# Interface mutations in a minibinder against a Parvibaculum DUF1902 protein

Target, a DUF1902 domain-containing protein from Parvibaculum sp. (possibly a single domain): MAGRLVIRAEWDEEAKVWIATSEDLPGLVTEAATVEQLIERAKAVIPELLEANGIAWDSSTPIHIMADRVEKFEATH

Starting minibinder, 76 residues: SKEEEVKEIAEEFSKDFNKLAIVFLKRLKKIGEKYKDDPEIQELVREIRKVFTKFMQDLFLLVMVNLKKLEEALNQ

Folding the sequences together gives this model.
């Protein structure tokens, strides 16, 4: 049993969505406009995916969301 | 044993499926970045991604659930 489940959320600037996958939780493939929505969608399917993969889980095992987003800013004079 | 054979297939499928999904989405994203100024390509990339993400998770769950049923049947 892993000490945590890592979900990688990557921002797609052209599509304007966050895309979630996980090497710890095979089969997680979802998207959402915000990280908050992504977390909700991921949490909704995590129990089914854990069962499907035969991964033992208890309430003390944390879900670790790693979000990666590159932003630009405009400097003002 | 027969049960272990099914477990091995399920593990291999799980790994291969997940790698395929991650790699495909990354390559699709690169196409979107390369053609960021082409609205028609952006629409097609979005449609492909939505179809992929809508069905791939469900496909995974269906296959894994039925592999588990096969394992249970072989254990009887």
């Amino acid at each position: 049993m892993a000490g945590r489940l890592v979900i990688r959320a990557e921002w797609d600037e052209e599509a304007k969505v966050w895309i979630a996958t996980s090497e710890d939780l095979p089969g997680l493939v979802t998207e959402a406009a915000t990280v908050e929505q992504l977390i909700e969608r991921a949490k909704a399917v995590i129990p089914e995916l854990l069962e499907a993969n035969g991964i033992a889980w208890d309430s003390s095992t944390p879900i670790h969301i790693m979000a990666d987003r590159v932003e630009k800013f405009e400097a003002t004079h | 044993s027969k049960e272990e054979e099914v477990k091995e297939i399920a593990e291999e499928f799980s790994k291969d499926f997940n790698k395929l999904a991650i790699v495909f989405l990354k390559r699709l994203k690169k196409i979107g970045e390369k053609y960021k100024d082409d609205p028609e390509i952006q629409e097609l990339v979005r449609e492909i991604r939505k179809v992929f993400t809508k069905f791939m998770q469900d496909l995974f769950l269906l296959v894994m659930v039925n592999l588990k049923k096969l394992e249970e049947a072989l254990n009887q």

The site spans a target loop containing Pro26 and Val29, strands bearing Ile19 and Glu31, a helix containing Val45 through Asn53, and an acidic patch around Asp12. Two binder helices cover it. All structures and effects described here come from computational prediction and may not match real binding.

Each mutant is built from and compared with the current lead, initially the starting design. Residues belong to the binder unless assigned to the target.

## The central loop and neighboring strands

The first mutant combines Ile22Gln, Thr53Gln and Gln57Met. Ile22, on helix 1, rests against target Thr21. On helix 2, Thr53 touches target Val29 and hydrogen-bonds to target Glu31, while Gln57 bonds to the target's Val29 backbone and meets its Val45. Predicted affinity falls sharply, and no reliable binding mode emerges. Losing nonpolar contact at position 22 may contribute, but the mutations are not separated.

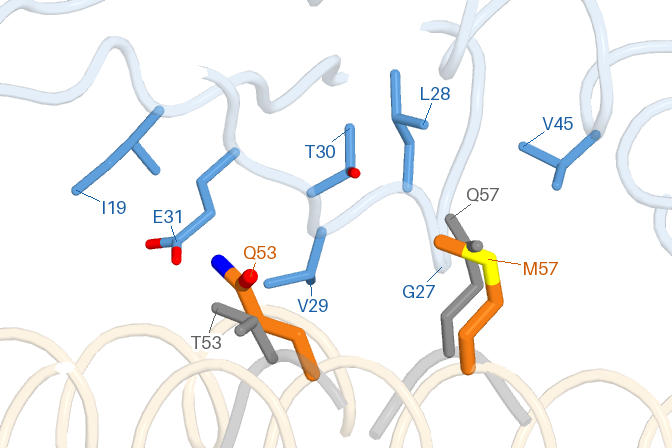
Gln57Met and Thr53Gln near target Val29, Glu31 and Val45, with old side chains gray, new ones orange and target residues blue. Here and below, any dashes link polar atoms that lie close in one sampled model; the text goes by what most predictions agree on, which may be fewer bonds.

Gln57Met is next combined with Ala21Thr and Val65Thr. Ala21 grazes target Val29, and Val65 has no consistent partner. Predicted affinity rises, and this mutant becomes the current lead. Thr21 settles against target Val29, and Met57 against target Leu28, Val29 and Val45. Better nonpolar packing plausibly outweighs the hydrogen bonds lost at positions 29, 53 and 57.

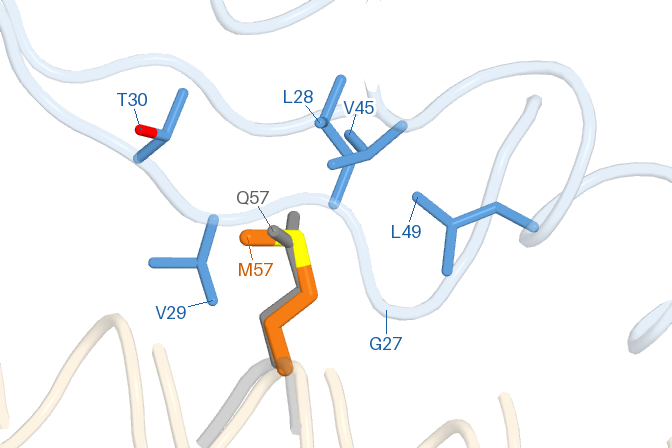
Gln57Met among target Leu28, Val29, Val45 and Leu49.

Arg49Lys, Lys50Asn and Met64Leu all alter helix 2. Arg49 lies on target Ile19 and forms a salt bridge with target Glu31, which Lys50 only brushes; Met64 covers target Ala52 and Asn53. The set is predicted to be strongly deleterious, leaving the binder's placement uncertain. Lysine and leucine look conservative, but may lack the reach of the residues they replace.

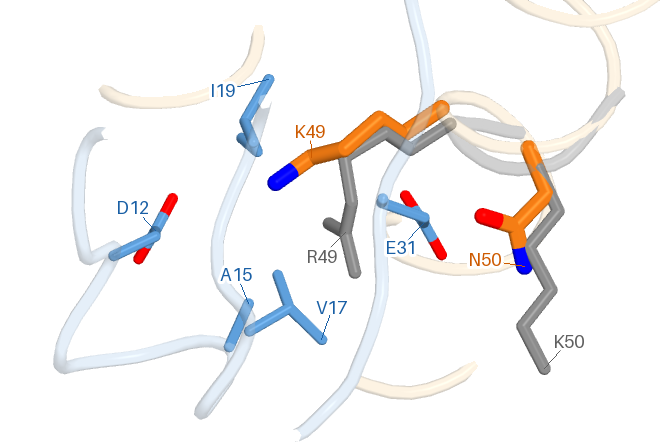
Arg49Lys and Lys50Asn, overlaid on the current lead's pose, near target Ile19 and Glu31.

In the mutant carrying Asn18Gly, Glu33Arg and Lys50Arg, the best-connected original residue is Asn18, which touches target Pro26 and hydrogen-bonds to the backbone of target Ser22 and Gly27. Glu33 and Lys50 skim target Glu14 and Glu31, respectively. The combination is computed to be unfavorable. Arg33 meets target Glu14 and Arg50 pairs with target Glu31, but Gly18 holds no contact, a loss that probably exceeds those gains.

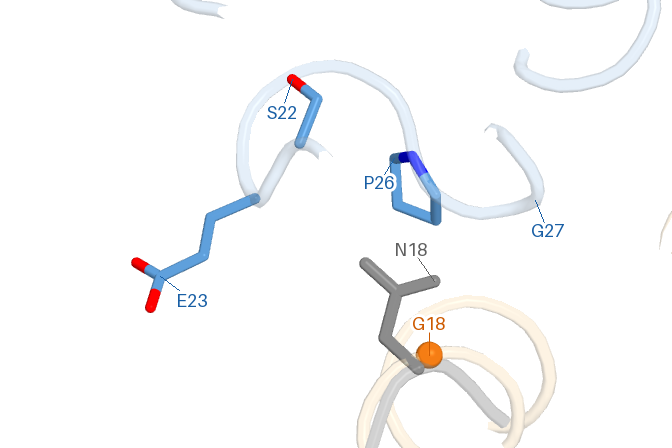
Asn18Gly beside target Ser22, Pro26 and Gly27.

## The acidic patch and the target helix

Glu33Lys alone reverses a charge in marginal contact with target Glu14. It is predicted to be neutral and is not retained. Lys33 leans on that glutamate without forming a salt bridge, suggesting that charge matters little at this peripheral position.

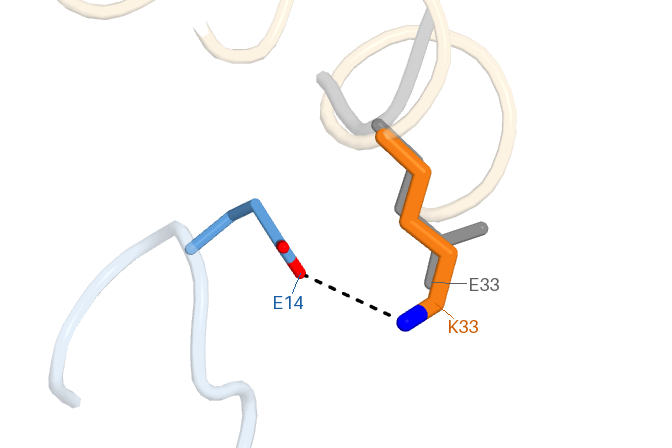
Glu33Lys next to target Glu14.

Phe60Gln replaces a ring that spans the target's loop at Pro26 and Gly27 and its helix at Leu49 and Asn53. Predicted affinity falls steeply, with no dependable model of the complex. This single mutation implicates Phe60 directly: a flexible, polar amide probably cannot supply the same broad nonpolar surface.

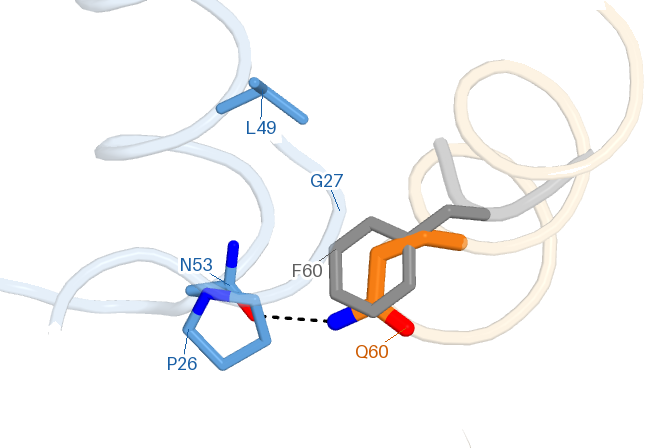
Phe60Gln amid target Pro26, Gly27, Leu49 and Asn53.

Lys29Arg, Lys50Glu and Leu61Phe are introduced together. Lys29 contacts target Asp12, Lys50 borders target Glu31, and Leu61 sits on target Glu48 and Leu49. The mutant is predicted to be deleterious, although Arg29 forms salt bridges with target Glu10 and Asp12, and Phe61 extends to target Ala52. These added contacts do not explain the decline; repulsion between Glu50 and target Glu31 is one possibility.

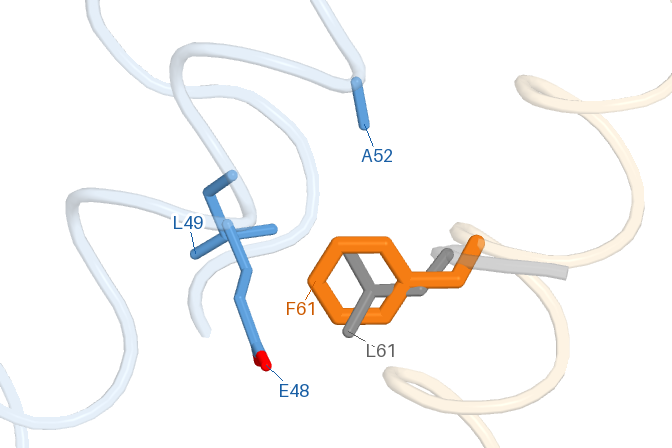
Leu61Phe against target Glu48, Leu49 and Ala52.

## The surface from target Pro26 to Glu31

Lys36Asn, Lys50Tyr and Thr53Met change a loop lysine resting on target Glu14, a lysine at the fringe of target Glu31 and a threonine on target Val29. The result is computed to be highly unfavorable, and the binder cannot be placed reliably. Crowding by the larger residues or removal of two positive charges facing an acidic surface could be responsible.

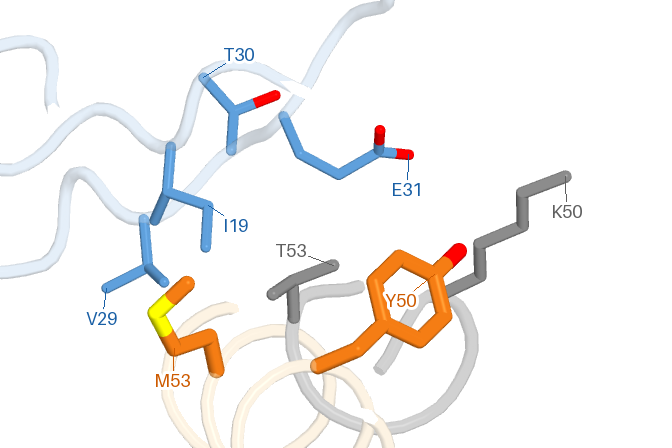
Thr53Met and Lys50Tyr near target Val29, Thr30 and Glu31.

Asn18Ser shortens the residue bonded to the target's loop backbone. It comes with Gln42Phe, at a glancing contact with target Glu14, and Arg49Glu, at the salt bridge to target Glu31. Predicted affinity is essentially unchanged, and the current lead stands. Ser18 keeps the bond to target Gly27, Phe42 covers target Glu14 and Ala15, and Lys29 pairs with target Asp12. The new contacts may offset repulsion between Glu49 and the target's Asp12 and Glu31.

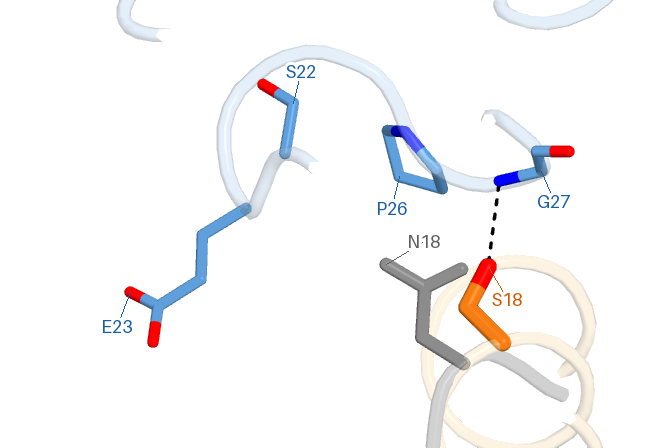
Asn18Ser beside target Ser22, Pro26 and Gly27.

The next mutant carries Thr21Phe, Leu25Arg and Phe60Leu. Thr21 abuts target Val29, Leu25 lightly touches target Ile19 and Val29, and Phe60 bridges the target's loop and helix. Predicted affinity falls markedly, and no well-defined complex results. Loss of the ring at 60 is a plausible cause, as with Phe60Gln, though bulk at 21 or charge at 25 may also interfere.

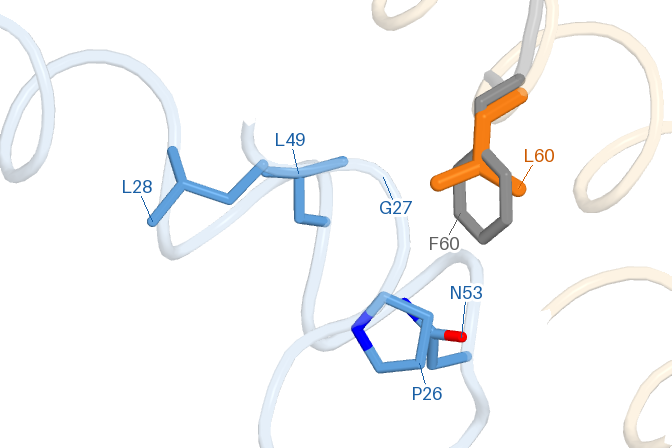
Phe60Leu, superimposed on the current lead's pose, with target Pro26, Gly27, Leu49 and Asn53.

Lys50Arg, Val51Thr and Thr53Ile lie close together. Lys50 just reaches target Glu31, Val51 has no regular partner, and Thr53 contacts target Val29. The set is predicted to be neutral and is not adopted. Arg50 forms a salt bridge with target Glu31, and Ile53 lies along target Val29, Thr30 and Glu31. Why these additions bring no net gain is unclear.

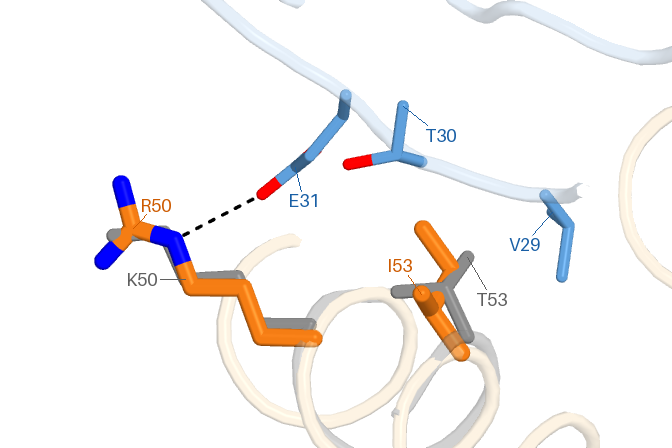
Thr53Ile and Lys50Arg along target Val29, Thr30 and Glu31.

Val51Thr, away from the interface, recurs with Thr53Gln and Met56Ala. Thr53 rests on target Val29, which Met56 only grazes. This combination is computed to be favorable and becomes the current lead. Gln53 hydrogen-bonds to target Glu31, Lys50 closes against the same residue, and Lys29 pairs with target Glu10, while Arg49 loses some packing. The new polar contacts may account for the gain. Since Gln53 and Met57 are now both accommodated, Ile22Gln becomes the likeliest liability in the first mutant.

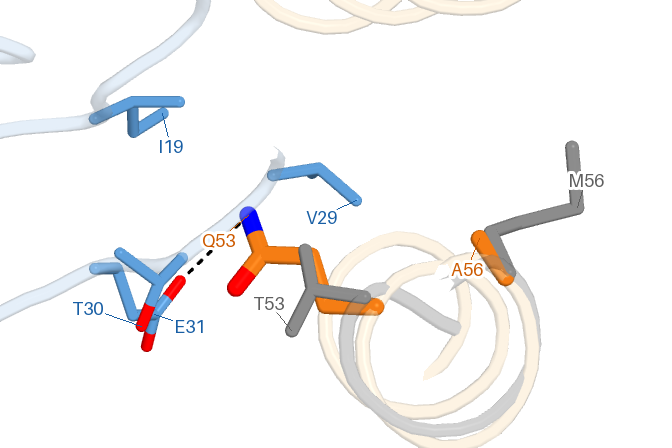
Thr53Gln and Met56Ala near target Ile19, Val29 and Glu31.

Ser14Val, Glu33Tyr and Gln53Arg follow. Ser14 hydrogen-bonds to target Asn53, Glu33 skims target Glu14, and Gln53 engages target Val29 and Glu31. Together they are predicted to be severely deleterious, with no trustworthy bound arrangement. Valine cannot make the serine's side-chain bond, and arginine may be too long for position 53 despite its complementary charge.

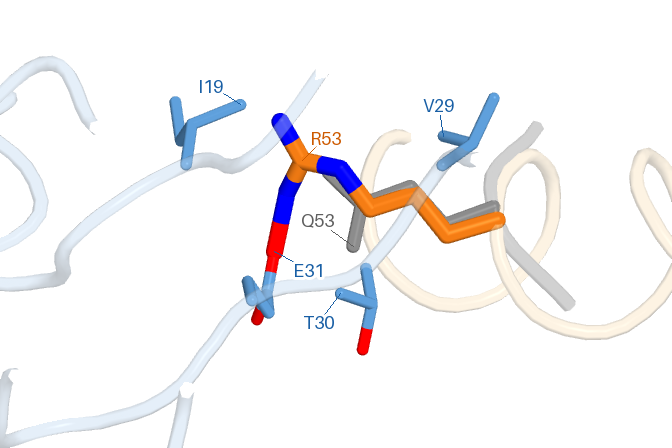
Gln53Arg near target Ile19, Val29 and Glu31.

## Binder helix 2 and the flanking contacts

Leu61Ile moves the branch point of a side chain lying on target Glu48 and Leu49. Predicted affinity holds roughly steady, and leucine is kept. Ile61 touches the same two residues, so this position appears to accept either aliphatic shape.

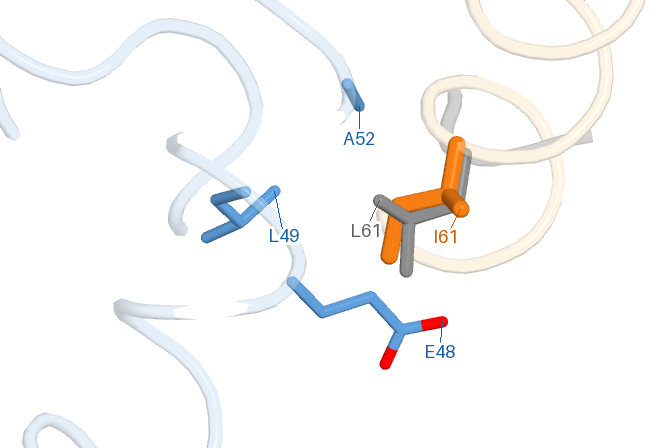
Leu61Ile beside target Glu48, Leu49 and Ala52.

Lys50Arg and Gln53Lys, accompanied by Asn75Ala, alter a salt bridge and a hydrogen bond to target Glu31; Asn75 lies outside the interface. Predicted affinity falls. Lys53 now pairs with target Glu31 but leaves target Val29, and Arg50 scarcely reaches the glutamate. The mutant seems to relocate a salt bridge at the cost of nonpolar contact.

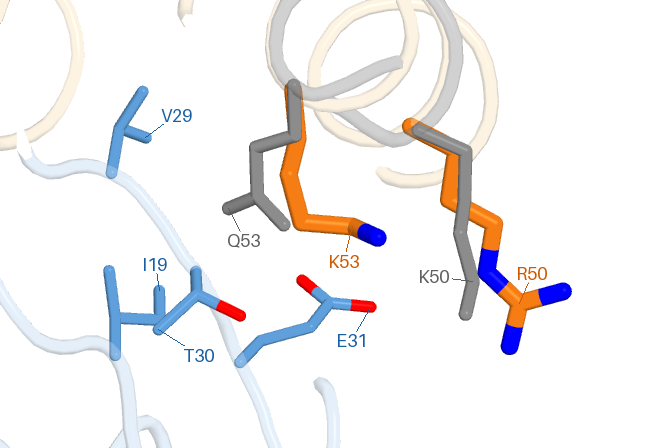
Gln53Lys and Lys50Arg around target Val29, Thr30 and Glu31.

Ala56Val enlarges a residue in faint contact with target Val29. The mutation is predicted to be neutral and is not carried forward. Val56 makes fuller contact there, while Lys50 loses its packing against target Glu31. Extra bulk at 56 apparently offers little.

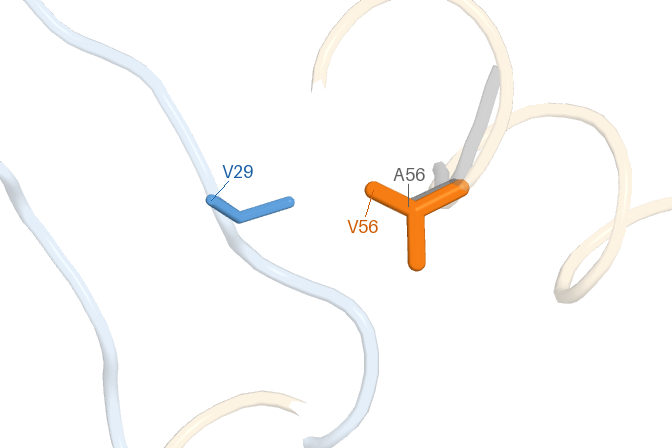
Ala56Val next to target Val29.

Leu25Glu, Lys29His and Gln53Tyr involve both helices. Leu25 borders target Ile19, Thr21 and Val29; Lys29 pairs with target Glu10 and touches target Asp12; Gln53 meets target Val29 and Glu31. The mutant is computed to be very unfavorable, and its binding mode is unresolved. A carboxylate beside nonpolar residues, a lost salt bridge and an oversized ring are all candidate causes.

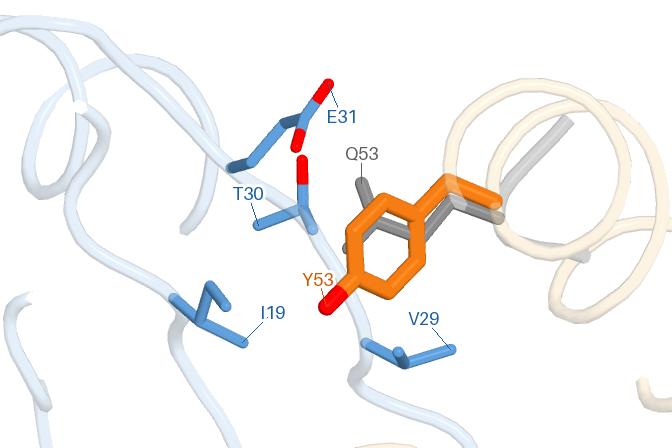
Gln53Tyr near target Ile19, Val29 and Glu31.

Gln53Ile alone replaces the residue that lies on target Val29 and hydrogen-bonds to target Glu31. It is predicted to be beneficial and enters the current lead. Ile53 spreads across target Val29, Thr30 and Glu31, Met57 meets target Leu28, and Lys29 trades its salt bridge for a bond to the target's Trp11 backbone. Compact nonpolar packing seems worth more here than the glutamine's hydrogen bond. The earlier neutral mutant with Ile53 had Arg50 and Met56, so the benefit may depend on its neighbors.

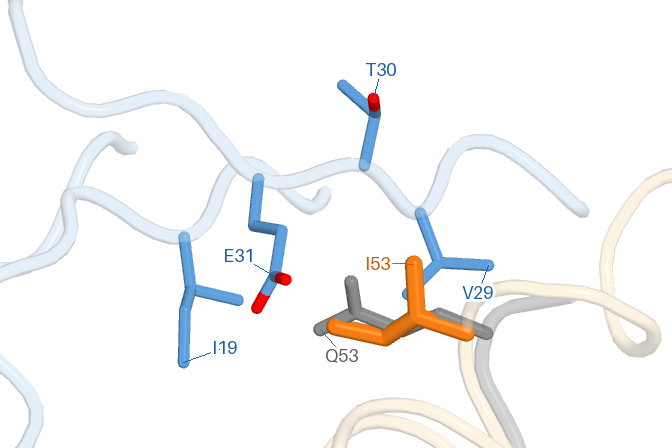
Gln53Ile along target Val29, Thr30 and Glu31.

Asn18Val, Lys36Ala and Leu61Met affect the backbone bonds to target Ser22 and Gly27, a contact with target Glu14, and packing against target Glu48 and Leu49, respectively. The combination is predicted to be deleterious. Val18 touches target Glu23 and Pro26 without hydrogen bonding, Ala36 hardly reaches target Glu14, and Met61 keeps the leucine's partners. Ser14 also loses its bond to target Asn53, so the missing hydrogen bonds are a likely cause.

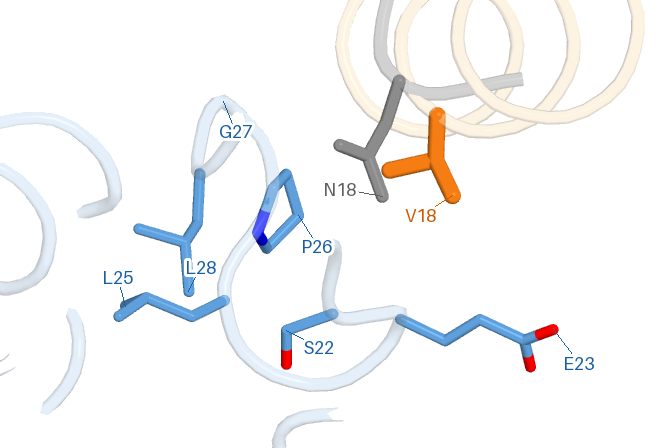
Asn18Val beside target Ser22, Glu23, Pro26 and Gly27.

## The whole interface

The best design overall is the Gln53Ile mutant, whose predicted affinity is far above that of the start. It differs from the starting sequence by Ala21Thr, Val51Thr, Thr53Ile, Met56Ala, Gln57Met and Val65Thr.

Final sequence: SKEEEVKEIAEEFSKDFNKLTIVFLKRLKKIGEKYKDDPEIQELVREIRKTFIKFAMDLFLLVMTNLKKLEEALNQ

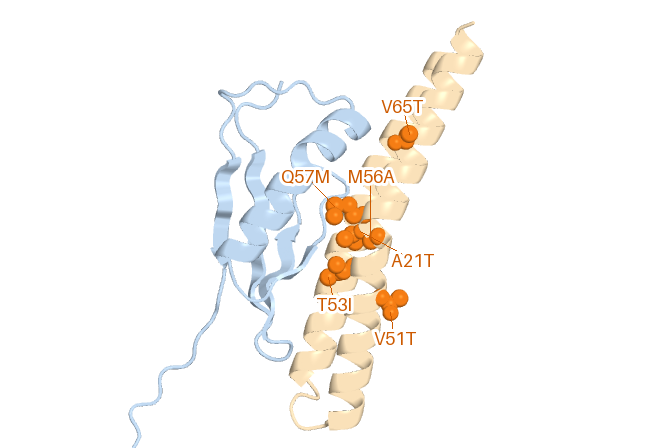
The final complex, with the target pale blue, the binder pale orange and side chains that differ from the start as orange spheres.

The predictions favor a largely nonpolar center against the target's loop and helix. Single mutations support phenylalanine at 60 and compact, branched isoleucine at 53. Methionine at 57 and threonine at 21 add packing, although their support comes from a combined mutant. Ile22 and Met64 appear worth keeping, while position 61 accepts leucine or isoleucine and position 56 alanine or valine.

Around this center, the predictions favor short hydrogen-bonding side chains at 14 and 18, directed at target Asn53 and the target's loop backbone. Basic residues at 29, 49 and 50 suit the acidic surface near target Asp12 and Glu31, but extra salt bridges do not reliably raise predicted affinity, and one mutant tolerates glutamate at 49. The clearest change to avoid is loss of the ring at 60. Combined mutants also argue, less directly, against long or bulky residues at 53, charge at 25 and side chains unable to hydrogen-bond at 14 or 18.